# Minibinder mutations at the surface of a Gfo/Idh/MocA family protein

The target, a Gfo/Idh/MocA family protein from Actinomycetes: ERSVGLQARSTPAVRHVRDLVQGGRIGEVLGATVMGSGGRWGPTVDRAGRYLLDAANGATLLTIPFGHTLDGVSSALGELDRITATTATRRHEVTLVETGERIPMTAEDQIAVTGVLAGGAVASLHYRGGQSAGTGFRWEIHGTEGTVVVLGDSGHLQYGRVEVLLAEGDGPLATSEPPAAYAPADVEFGGPAYAVAQAYHALAEDLRDGGHRVPTFTDALHRHRTLDRIRTAAGD

The starting minibinder, with 69 residues and three helices: SGEEAALLPEFEKVLRENMERDFSDNLFGKEPTEDEKEQLEKAFNMIVREFKEFTTEQKKEWISILKNR

The site centered on a helical stretch of the target from Pro192 to Arg208. Around it lay target loops carrying Arg2 to Leu6, Arg40, His156, Tyr159 and Pro184 to Glu188. However plausible they seem, all structures and binding effects here were computed, not measured.

## The two ends of the target helix

Changing binder tryptophan 62 to methionine left predicted binding about the same. In helix 3, Trp62 had rested against target Leu203, Ala204 and Leu207. Methionine kept both leucines but lost Ala204, which binder Glu50 picked up, while binder Asn18 and Leu66 met target Tyr200. A flexible hydrophobic side chain apparently served this patch adequately. The starting design remained the incumbent, meaning the best design so far and the parent of the next mutant.

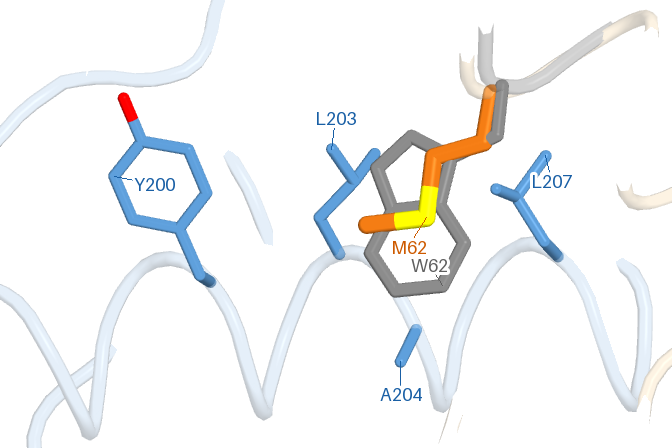
Binder tryptophan 62 (gray) to methionine (orange), with target Tyr200, Leu203, Ala204 and Leu207 in blue. Dashes in these pictures mark polar contacts in a single prediction; the discussion ignores those that don't recur across predictions.

Glutamate 36 to leucine, in binder helix 2, was disfavored by the calculation. Either side chain touched target Pro192, but in the mutant binder Asn26 and Leu27 lost their hold on that proline, including Asn26's hydrogen bond to its backbone. This loosening may have outweighed gains elsewhere, such as a salt bridge from binder Glu50 to target Arg208. Glu36 stayed.

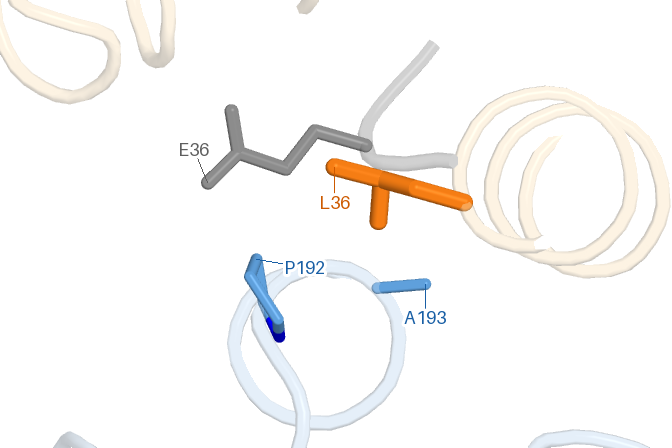
Binder glutamate 36 to leucine, beside target Pro192 and Ala193.

## Opposite target Ala197

The mutant taking binder alanine 43 to asparagine was expected to be a far weaker binder. Ala43, in helix 2, had sat against target Ala197. The mutant could not be placed reliably on the target, so there were no new contacts to interpret. One possibility is that a larger, polar amide suited this close nonpolar contact poorly.

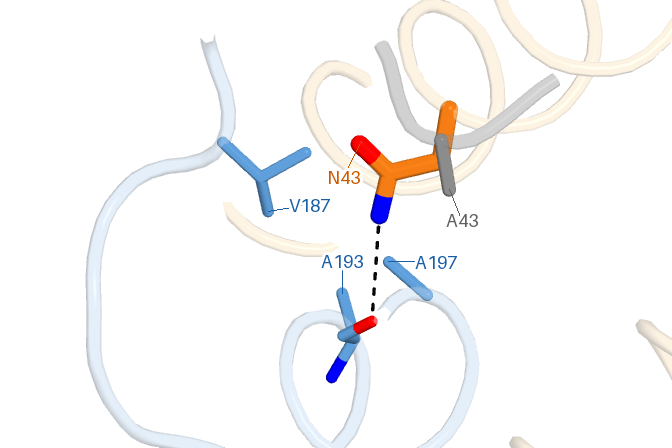
Binder alanine 43 to asparagine, with target Val187, Ala193 and Ala197.

Binder alanine 43 to leucine was strongly disfavored by the calculation. Leucine kept target Ala197 and reached Val196, but binder Met19 lost Val196, and binder Gln39 lost its hydrogen bond to the backbone of target Glu188. The extra bulk seemed to come at its neighbors' expense.

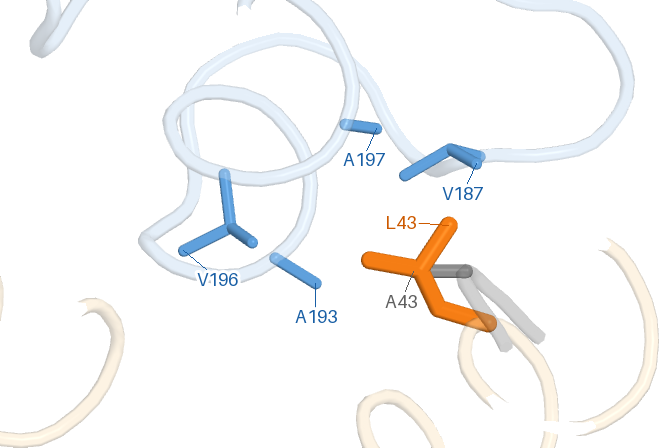
Binder alanine 43 to leucine, among target Val187, Ala193, Val196 and Ala197.

With binder alanine 43 changed to valine, the prediction was a weaker binder, though less drastically so. Valine added target Val187 and Ala193 to the Ala197 contact, while binder Glu50 traded its hydrogen bond to target His201 for a salt bridge to Arg208. All three replacements were larger than alanine, suggesting that space was limited regardless of polarity. Ala43 was retained.

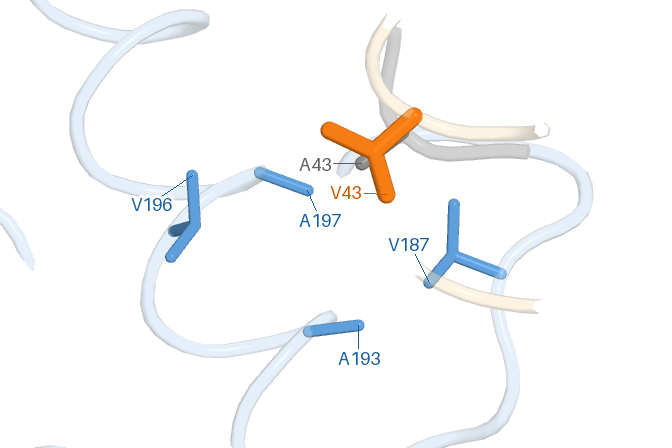
Binder alanine 43 to valine, among target Val187, Ala193, Val196 and Ala197.

## Around target Tyr200 and His201

Asparagine 18 to tyrosine, in binder helix 1, was neither favored nor disfavored by the calculation. Both side chains only grazed target Tyr200, so the added ring apparently found no useful partner. The mutation was not kept.

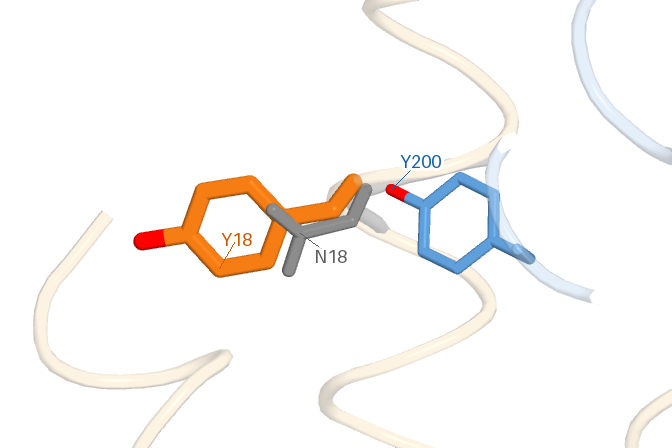
Binder asparagine 18 to tyrosine, near target Tyr200.

Methionine 46 to phenylalanine, in binder helix 2, gave what was expected to be a stronger binder. Methionine had lain against target Pro184, Ala185 and Ala197; phenylalanine kept the first two and met His201 in place of Ala197. A rigid, flat ring may fit well between proline and histidine. Binder Glu50 also gained a salt bridge to target Arg208 and binder Leu66 reached target Tyr200, while binder Ala43 lost Ala197. Those same gains had appeared in the disfavored Leu36 mutant, making the ring's own fit the likelier explanation. This mutant became the incumbent.

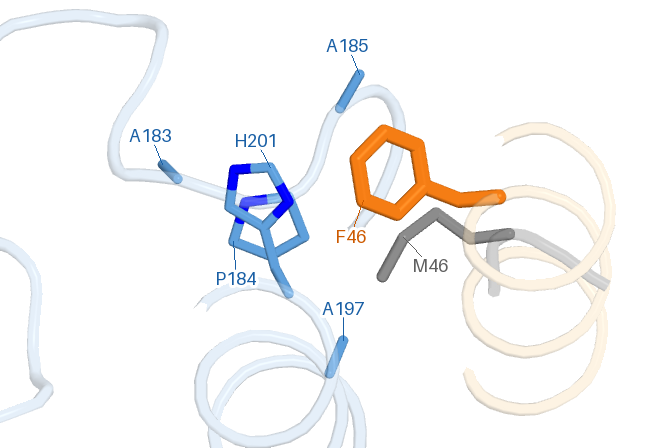
Binder methionine 46 to phenylalanine, with target Pro184, Ala185, Ala197 and His201.

## The flanking loops and the rim

On the Phe46 background, binder asparagine 26 to alanine was favored by the calculation. This helix 1 asparagine had hydrogen-bonded to target Tyr159 and the Pro192 backbone in the starting design, but in the incumbent it merely leaned on them. Alanine kept both contacts, and binder Phe28 gained target His156. Burying an amide without hydrogen bonds is costly, so a methyl group, which also suits a helix, may have provided the packing more cheaply. The new incumbent carried Ala26 and Phe46.

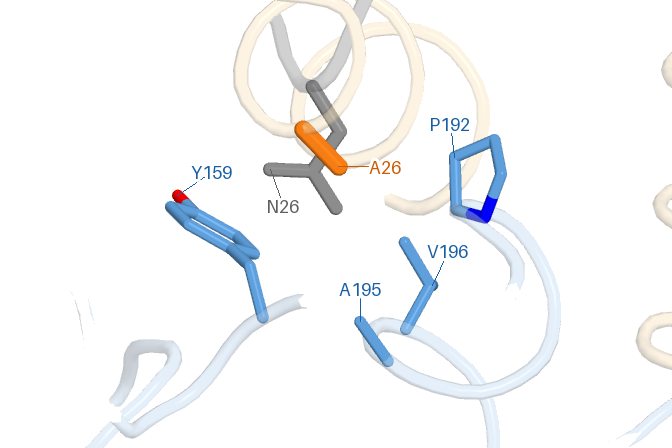
Binder asparagine 26 to alanine, with target Tyr159, Pro192, Ala195 and Val196.

Binder arginine 49 to aspartate made no appreciable difference to expected binding. Arg49, in helix 2, had formed a salt bridge with target Asp186, whereas aspartate had no persistent target contact. That ion pair was probably worth little, as is common where water competes for the charges. The incumbent kept its arginine.

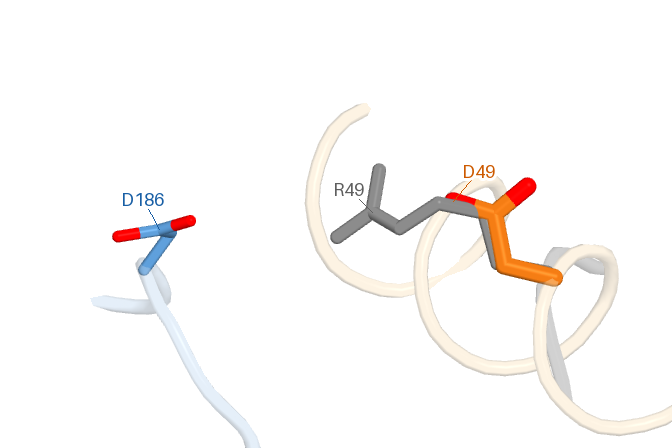
Binder arginine 49 to aspartate, with target Asp186.

Mutating binder asparagine 18 to alanine produced a computed near tie, and the incumbent stood. Alanine, like asparagine and tyrosine, only brushed target Tyr200. Such indifference to both large and small side chains suggested a peripheral position.

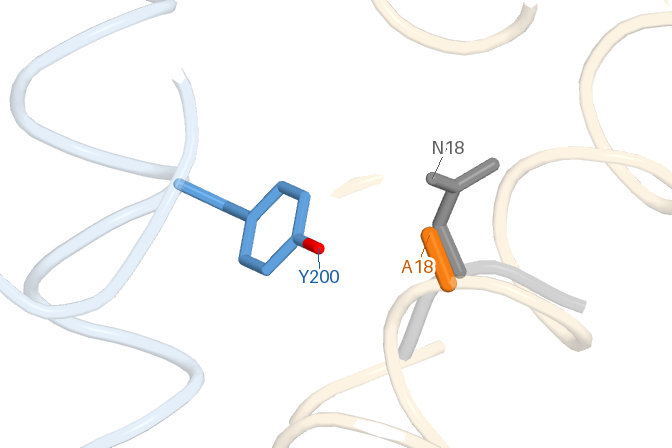
Binder asparagine 18 to alanine, near target Tyr200.

Phenylalanine 28 to glutamine, in the binder loop after helix 1, was expected to bind about as well as the incumbent. The ring had touched target His156 and Tyr159. Glutamine stayed against Tyr159 and hydrogen-bonded to His156, and binder Ala43 regained target Ala197. Polar bonding seemed an even trade for aromatic packing here, and Phe28 remained.

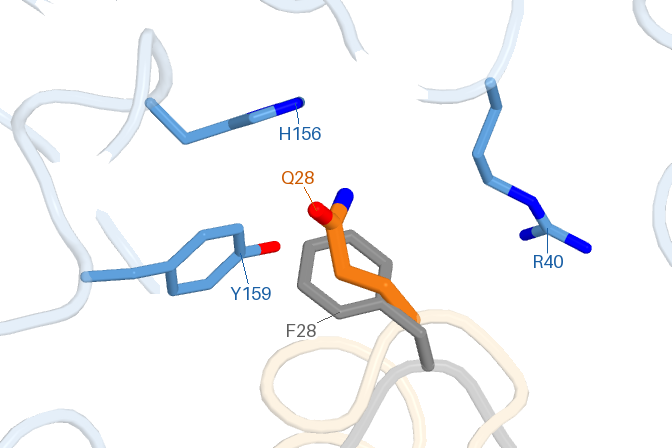
Binder phenylalanine 28 to glutamine, with target Arg40, His156 and Tyr159.

For lysine 42 to leucine, in binder helix 2, the calculation showed no real preference. Both residues only skimmed target Asp186 and Val187, so the added hydrophobic surface presumably had little to bury itself against. The mutation was dropped.

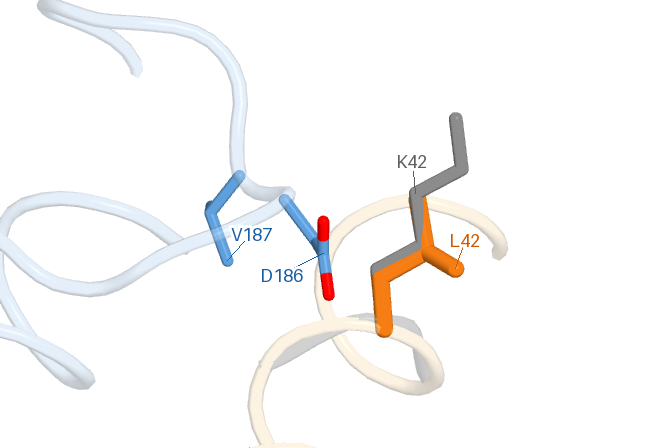
Binder lysine 42 to leucine, near target Asp186 and Val187.

Shortening binder leucine 27 to valine left predicted affinity essentially unchanged. From helix 1, valine still reached target Pro192, suggesting that this contact did not need leucine's full length. Leu27 was retained.

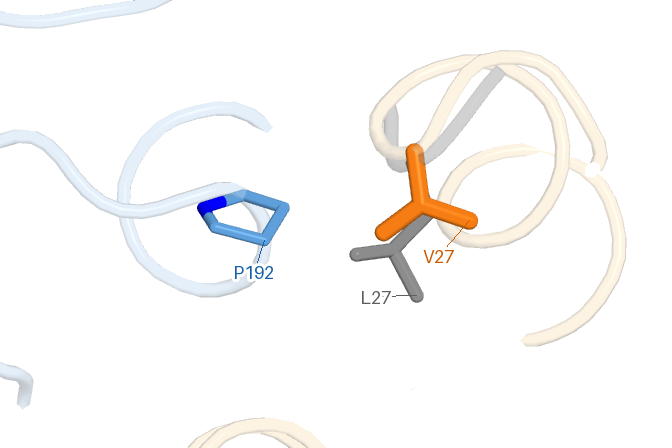
Binder leucine 27 to valine, beside target Pro192.

Binder lysine 42 to histidine came out neutral in the calculation. Where lysine had made only glancing contact with target Asp186 and Val187, histidine formed a hydrogen bond to the Asp186 backbone. The contacts did not explain why this brought no benefit. Lys42 stayed.

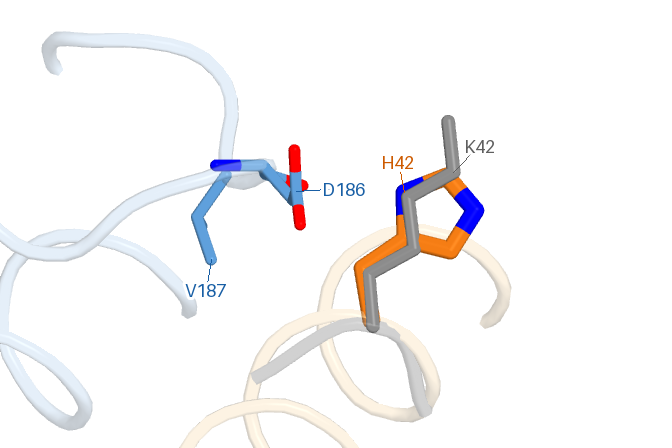
Binder lysine 42 to histidine, near target Asp186 and Val187.

Glutamine 58 to arginine, in binder helix 3, was expected to give neither a stronger nor a weaker binder. Both side chains hydrogen-bonded to the backbone of target Leu207, so either donor apparently sufficed. Binder Glu50 lost its packing against target His201, and the mutation was not carried forward.

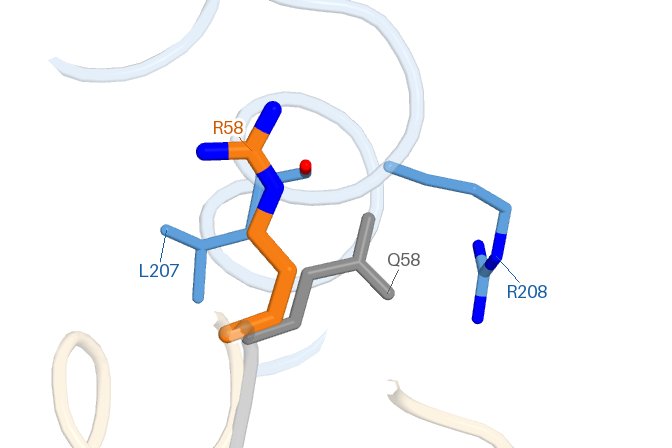
Binder glutamine 58 to arginine, with target Leu207 and Arg208.

## The interface as a whole

The best design combined methionine 46 to phenylalanine with asparagine 26 to alanine. It was expected to be a far stronger binder than the starting design, and its interface was modelled with confidence.

Its sequence: SGEEAALLPEFEKVLRENMERDFSDALFGKEPTEDEKEQLEKAFNFIVREFKEFTTEQKKEWISILKNR

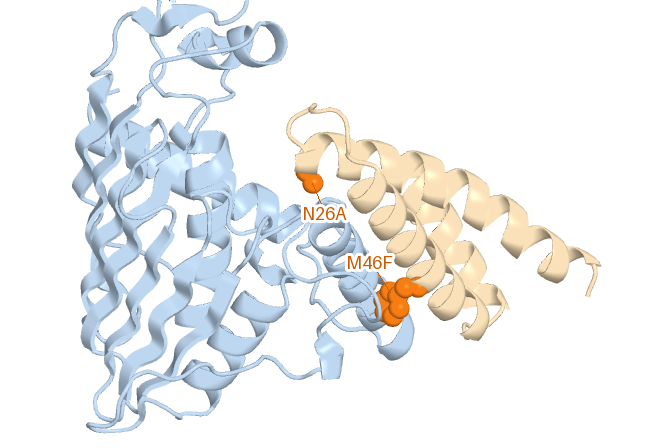
The final complex, with the target in pale blue, the binder in pale orange, and binder Ala26 and Phe46 as orange spheres.

The predictions favored a largely hydrophobic binder face along the target helix. Binder Phe23, Ala26 and Leu27 covered target Pro192; binder Leu15, Met19, Ile47 and Leu66 surrounded target Tyr200; and binder Phe54, Trp62 and Ile65 shared the patch of target Leu203, Ala204 and Leu207. Polar links ran from binder Asp22 and Arg69 to target Tyr200, from binder Gln39 to the target Glu188 backbone, and from binder Glu50 to target His201 and Arg208. Most of these positions were never mutated, so their importance was inferred from contacts alone.

The clearest computed preferences in the binder were an aromatic ring at 46, a small nonpolar side chain at 26, and alanine at 43. The calculation disfavored enlarging residue 43 or replacing Glu36 with leucine, and it tolerated the mutations tried at 18, 27, 28, 42, 49, 58 and 62 without rewarding them. Overall, the predictions favored side chains that fitted the available space and left their neighbors' hold on the target largely intact.